# Swapping side chains on a nanobody against a nucleoid-associated protein

The target is a nucleoid-associated protein from Micromonosporaceae.

Target sequence: MSEPQQPTVEDLVAAGKAFEQQMRTAQAQLGNALVTGRSADGTVVVLASGLGQVKAVQVNPVVFDNRDAAALQDAIMQSIRAAGANAAALAREKMGPIEINLH

Starting nanobody, numbered sequentially along the chain: QVQLQESGGGLVQPGGSLRLSCAASGDTSSIKLMGWYRQAPGHQRELVAVKSEGDLIMYTESVKGRFTISRDNARKMVYLQMNSLKPEDTAVYYCNAYVPFPGSPDIKLEGYWGQGTQVTVSS

Predicted starting complex, target first:
């Protein structure tokens, strides 16, 4: 049984290229994806890409009936946080664990 | 798999109007959102408008009041009525549809795209 051989320079270059392609594919999939984030009261909805880029925000005009800026601020933060969490969850699903063996 | 086909693009003078149409085919029963993006030369593709089967409608700020998105849910069509067109509206317009990822809640959506239709606004 022959001894294991150390990776060659060509092996390391090939591993690096494969990793770059995996990352480009995941980034493209995330960029083409959309996530939503809704406030608990449903008055604010944020749409973001799977990369976390905000694409649109909708505010239900009913929030202005009570002139309650604090409630609107809470709804905005909740919707942004929810969209961010959904984008992060999607990224974990598409990227998976990454193990890199250099040397 | 969802296929999308746009139509209705063309050349129009500033201030003019166009109506874009898009038909979805294939596995269309899971479509949650349909919409329009556009891409001008040298720019990234940007959202123009998106609409759910229900009451969710969103527009990018630069088209509010001028563009109207509508859907025929039974026929799986989406339309974009573009009024008061400006030279900066010149772009390739892409229809798109969003479908939940398998096994995911309908808050994580995979996008499908048409091949695009050119809209050119110039005198």
């Amino acid at each position: 049984m022959s001894e294991p051989q150390q990776p060659t320079v060509e092996d390391l270059v090939a591993a690096g290229k494969a990793f770059e392609q995996q990352m480009r594919t995941a980034q493209a999939q995330l960029g083409n994806a959309l996530v939503t984030g809704r406030s608990a009261d449903g008055t604010v909805v944020v749409l973001a890409s799977g990369l976390g880029q905000v694409k649109a925000v909708q505010v239900n005009p009913v929030v202005f009936d009570n002139r309650d800026a604090a409630a609107l601020q809470d709804a905005i933060m909740q919707s942004i946080r929810a969209a961010g969490a959904n984008a992060a969850a999607l990224a974990r699903e598409k990227m998976g664990p990454i193990e890199i063996n250099l040397h | 798999q969802v296929q999308l086909q746009e139509s209705g693009g063309g050349l129009v003078q500033p201030g003019g109007s166009l109506r874009l149409s898009c038909a979805a085919s294939g596995d269309t029963s899971s479509i949650k959102l349909m919409g329009w993006y556009r891409q001008a030369p040298g720019h990234q593709r940007e959202l123009v408008a998106v609409k759910s089967e229900g009451d969710l409608i969103m527009y990018t700020e630069s088209v509010k009041g001028r563009f109207t998105i509508s859907r025929d849910n039974a026929r799986k069509m989406v339309y974009l009525q573009m009024n008061s067109l400006k030279p900066e509206d010149t772009a390739v317009y892409y229809c798109n549809a969003y479908v939940p990822f398998p096994g995911s809640p309908d808050i994580k959506l995979e996008g499908y795209w048409g091949q695009g239709t050119q809209v050119t606004v110039s005198s």

Every structure and effect on binding described here comes from computation, not experiment.

## Round 1: D55->A, I57->N, M58->L

Basically, these CDR2 swaps push predicted binding sharply downward. In the starting binder, M58 nestles against target V45, L47, A56, V57 and Q58. Binder I57 makes a backbone hydrogen bond to target Q58, which binder D55 only grazes.

The variant cannot be placed reliably, so its contacts are unknown. Branched leucine may fit poorly where flexible methionine sat, but no swap can be blamed alone. The starting design remains the baseline.

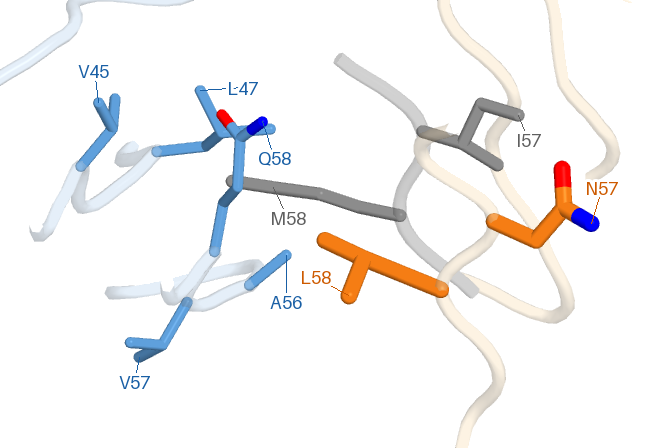
M58->L and I57->N near target V45, L47 and Q58, with old side chains gray, new ones orange and target residues blue. In every panel, a dashed line is a polar contact in that particular model; the discussion ignores those that don't recur across predictions.

## Round 2: F101->W

The F101->W variant, set against the baseline, is a much weaker predicted binder. F101, in the binder's CDR3, rests against target A33, L90 and K94. Tryptophan yields no dependable binding arrangement, perhaps because its larger ring does not fit there. Phenylalanine stays.

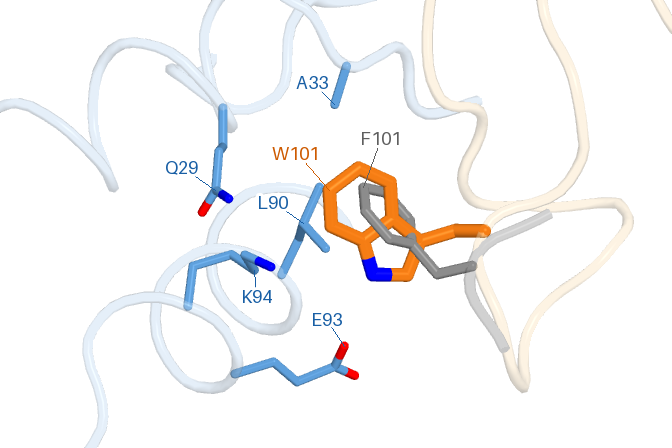
F101->W beside target A33, L90, E93 and K94.

## Round 3: Y98->Q, F101->Q

This pair, compared with the baseline, is predicted to reduce affinity greatly. Binder Y98 leans on target L34, so both swaps replace a contacting CDR3 ring with a polar amide. Lost hydrophobic contact is a plausible cause, though the variant's position is too uncertain to tell. Neither swap is kept.

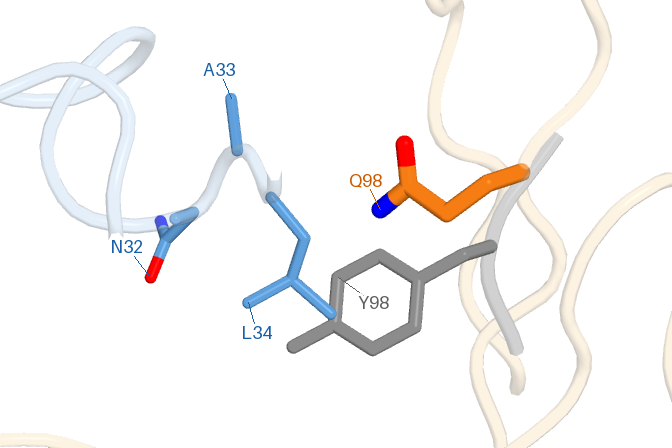
Y98->Q beside target N32, A33 and L34.

## Round 4: I57->V, S104->R, L109->Y

Our model estimates that these swaps diminish binding. Binder V57 loses the backbone hydrogen bond to target Q58. In CDR3, S104 brushed target E93, but arginine finds no steady partner despite its complementary charge. Binder Y109 retains leucine's backbone pairing and packing with target L34. The lost bond may matter, but it is not tested alone. The baseline holds.

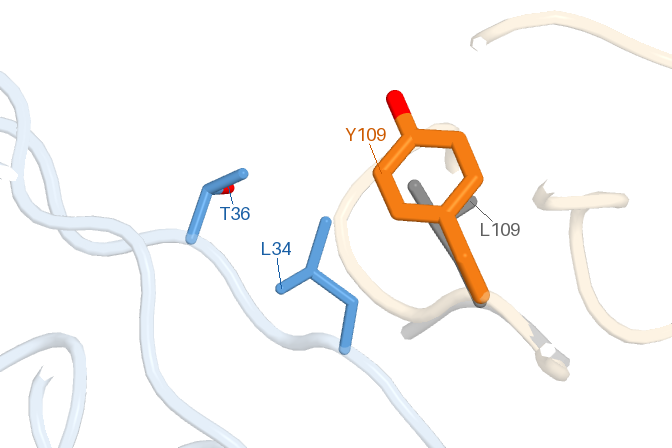
L109->Y beside target L34 and T36.

## Round 5: L56->N, I107->T, L109->V

Assessed for binding to the target, this variant is predicted to hold far less strongly than the baseline. Binder L56 contacts target Q58, while binder I107 and L109 pair their backbones with target T36 and L34 and lie against target N86 and L34.

All three swaps trim hydrophobic surface, which may be why no trustworthy complex emerges. They are discarded.

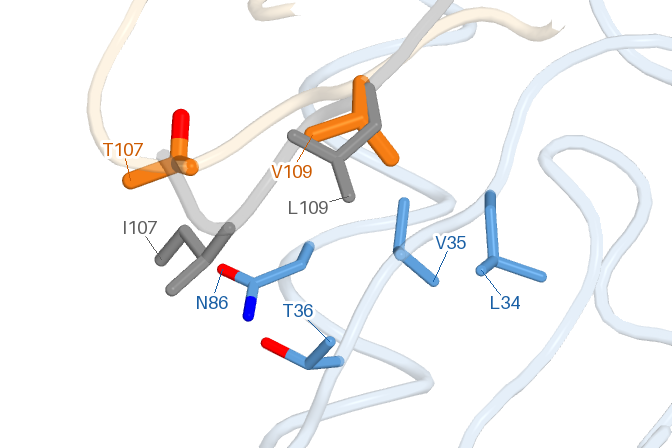
I107->T and L109->V, laid onto the earlier design's pose, near target L34, T36 and N86.

## Round 6: D55->L, M58->F, K108->F

Given these swaps, predicted binding rises, and the binder shifts on the target. Binder L55 turns a glancing touch with target Q58 into packing and a backbone hydrogen bond. Binder F58 leaves methionine's patch for target K55. In CDR3, K108 had a salt bridge with target E93 and contact with target L90, whereas F108 lies against target L34 and pairs with its backbone.

Elsewhere, binder L33 and V50 reach target L34, and binder L56 meets target L47. Binder I57 loses its hydrogen bond, and binder F101 leaves target A33 and L90. Better burial of target L34 may outweigh these losses. All three swaps enter the baseline.

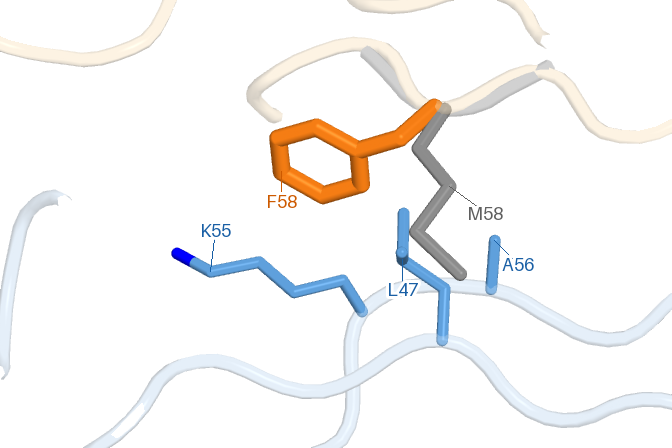
M58->F near target L47, K55 and A56, with the old binder laid onto the new pose.

## Round 7: D106->E

Basically, D106->E pushes predicted binding upward. In the shifted pose, D106 of CDR3 already grips target T36 through backbone pairing, further hydrogen bonding and packing, and forms a salt bridge with target R38. Glutamate keeps all this and also lies against that arginine. Its extra methylene probably supplies the reach while preserving the charge. E106 joins the baseline.

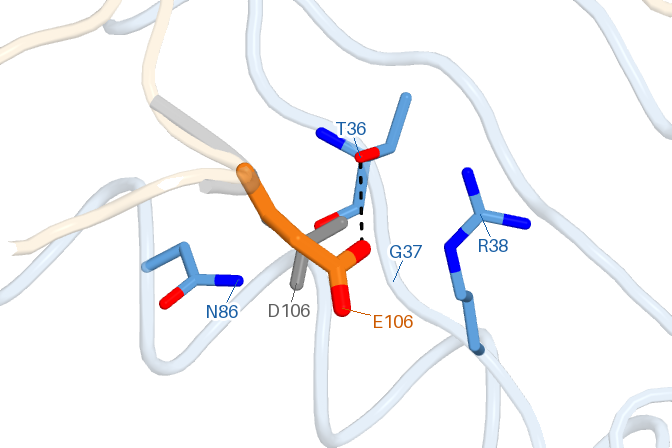
D106->E beside target T36, G37 and R38.

## Round 8: I107->S

Set against the baseline, the I107->S variant is a weaker binder in the model. Binder I107 now spans V35 on a target strand and N86 and L90 on a target helix. Small, polar serine reaches only L90.

Binder Y98 gains a hydrogen bond to the backbone of target N32, and binder F101 regains target L90, but these apparently cannot replace isoleucine's hydrophobic bulk. I107 stays.

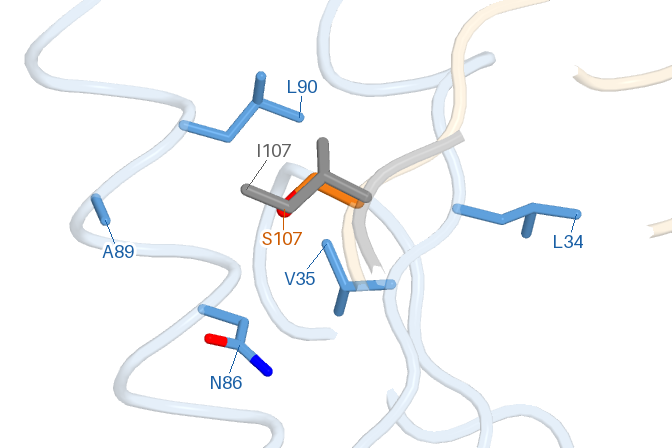
I107->S beside target V35, N86 and L90.

## Round 9: S52->D, E110->P

Compared with the baseline, this pair is predicted to enhance affinity. Position 52, in CDR2, has no lasting target contact before or after. In CDR3, P110 stays against target N32 but gives up glutamate's hydrogen bond to it. Binder F101 picks up target L90, while the binder's framework residue L47 leaves target K55.

These contacts do not clearly explain the gain, though proline may stiffen the loop in a useful shape. Both swaps are carried forward.

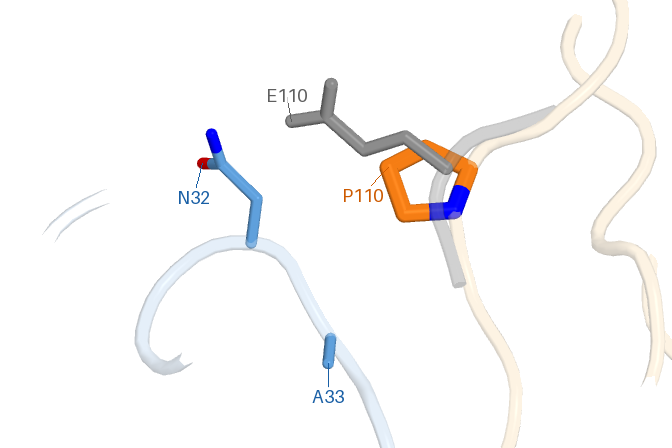
E110->P beside target N32 and A33.

## Round 10: F58->M, Y98->E, F101->R

Our model estimates that this trio greatly diminishes binding. Binder M58 adds target L47 and A56 to its K55 contact, but binder E98 scarcely reaches target L34, and binder V50 loses it too. Binder R101 trades the ring's packing against target L90 and E93 for a salt bridge with E93. That charge pair seems a poor substitute for hydrophobic cover over the two target leucines. The baseline is unchanged.

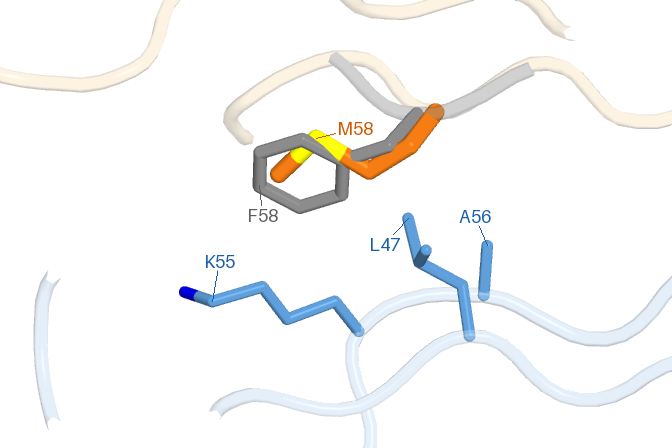
F58->M beside target L47, K55 and A56.

## Round 11: Y98->M, E106->D, I107->D

This variant is expected to bind the target far less strongly than the baseline. Binder M98 still meets target L34 and adds target A33. Binder D106 keeps its salt bridge to target R38 but loses the packing there, and binder D107 loses target V35 and N86.

Rounds 7 and 8 suggest that both losses matter, and a carboxylate probably suits the largely nonpolar site around binder position 107 badly. Nothing is kept.

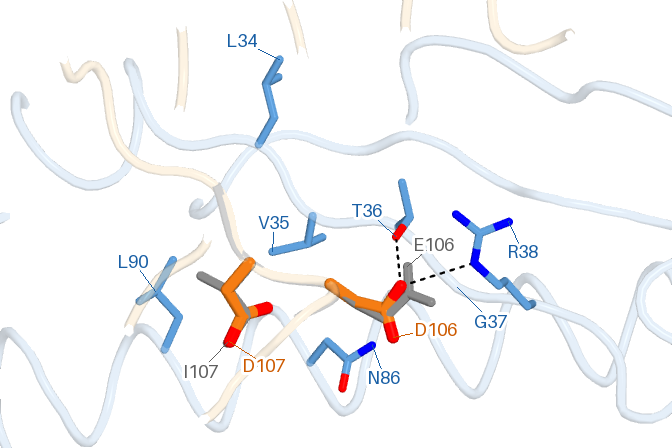
E106->D and I107->D near target V35, T36, R38 and L90.

## Round 12: L55->S, F58->E

With these CDR2 swaps, modelled binding drops. Binder S55 hydrogen bonds to target Q58 where leucine had rested against it. Binder E58 touches target K55 and A56 but forms no salt bridge with the lysine. Nonpolar bulk seems to serve this pair of positions better than polar groups, and the baseline keeps L55 and F58.

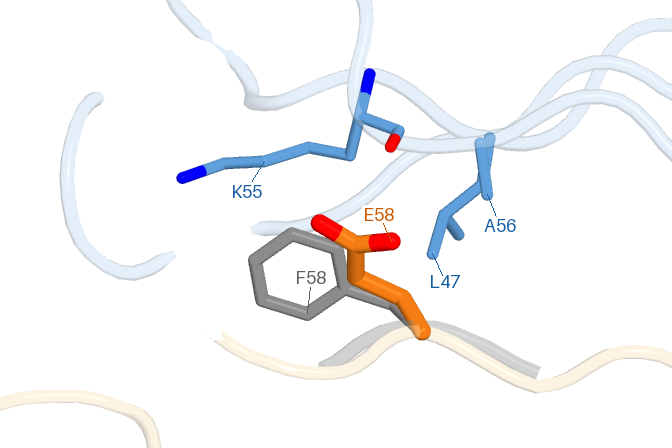
F58->E beside target L47, K55 and A56.

## Round 13: L55->D, I107->S, F108->R

Basically, this combination pushes computed binding downward. Binder D55 still contacts target Q58, while binder S107 again loses target V35 and N86. Binder R108 preserves backbone pairing with target L34 but lacks the ring's packing, and binder L109 gains target A33. Since I107->S is unfavorable alone, the cost of the other swaps is unclear. None is adopted.

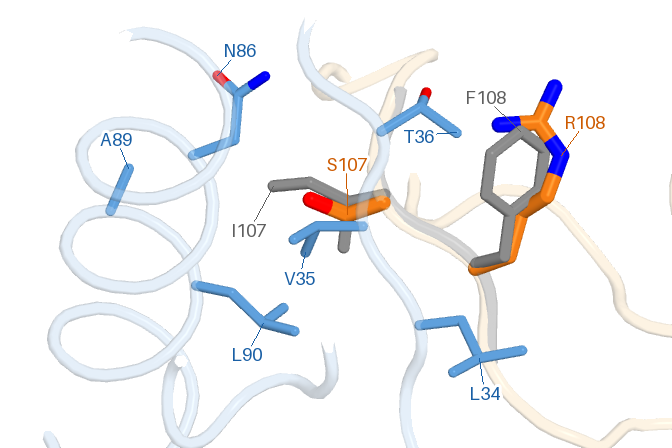
I107->S and F108->R near target L34, V35, N86 and L90.

## Round 14: L33->M, Y98->D, I107->G

Set against the baseline, this variant is a much weaker predicted binder. Binder L33, in CDR1, and Y98 both pressed on target L34. Now binder M33 merely skims target L47, and binder D98 hardly meets target L34.

Binder G107 has no side chain to span strand and helix, and its neighbor E106 trades packing with target T36 and R38 for target N86. The interface appears to loosen in several places at once, and the baseline stands.

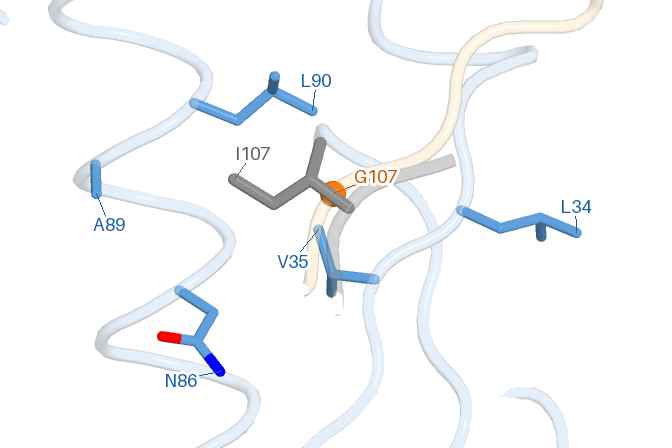
I107->G beside target L34, V35, N86 and L90.

## Round 15: F58->I, E106->R, I107->S

These swaps are predicted to reduce affinity steeply from the baseline. Binder R106 puts a positive charge near target R38, losing the salt bridge and keeping only backbone pairing with target T36. Binder S107 again holds only target L90. Binder I58 adds target L47 and A56, while binder L55 leaves target Q58. The charge reversal probably compounds the cost of serine, and all three are dropped.

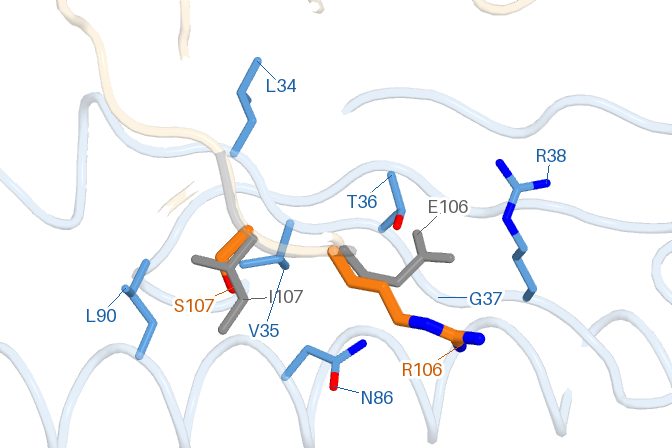
E106->R and I107->S near target V35, T36, R38 and L90.

## Round 16: Y98->Q, F101->K, F108->W

Our model estimates that these CDR3 swaps severely diminish binding. Binder Q98 still contacts target L34, and binder W108 keeps its hold there while adding target V35 and a hydrogen bond to target T36. However, binder L33 loses target L34, and binder K101 exchanges packing against target L90 and E93 for a salt bridge with the latter.

As in round 10, lost hydrophobic contact may outweigh new polar bonds, though the contacts do not fully explain so large a drop. The baseline stays.

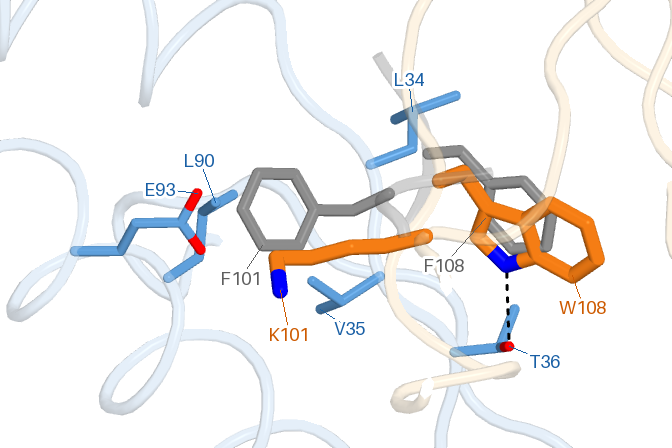
F108->W and F101->K near target L34, T36, L90 and E93.

## What this target wants

The best design is the one from round 9, which carries S52->D, D55->L, M58->F, D106->E, K108->F and E110->P. It is predicted to bind far better than the start, and its interface is modelled with confidence.

Final sequence: QVQLQESGGGLVQPGGSLRLSCAASGDTSSIKLMGWYRQAPGHQRELVAVKDEGLLIFYTESVKGRFTISRDNARKMVYLQMNSLKPEDTAVYYCNAYVPFPGSPEIFLPGYWGQGTQVTVSS

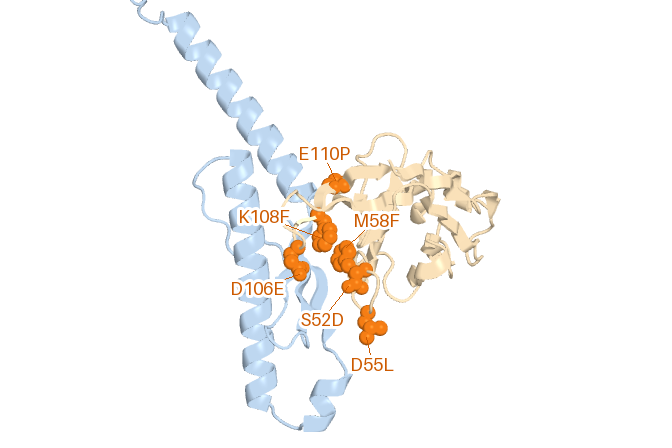
The final complex, with the target pale blue, the binder pale orange and side chains that differ from the start as orange spheres.

The predictions favor a CDR3 that runs along the target's strand, with the backbones of binder positions 106 and 108 paired to target T36 and L34. Single swaps give the clearest side-chain lessons. Binder position 106 prefers glutamate, an acid long enough to lie against target R38. Binder position 107 prefers hydrophobic bulk that spans target V35, N86 and L90.

Combined swaps suggest the rest. The predictions favor nonpolar or aromatic side chains at binder positions 33, 50, 98 and 108 around target L34, with binder F101 and L109 over target L90 and binder P110 beside target N32. In CDR2, they favor hydrophobic L55, L56 and F58 against target Q58, L47 and K55.

The predictions argue against shrinking binder position 107, shortening the acid or reversing its charge at 106, and replacing the contacting rings with polar or charged groups. Bigger is not automatically better either, since both tryptophan variants fare poorly. A new salt bridge or hydrogen bond is no reason to give up hydrophobic contact on this surface.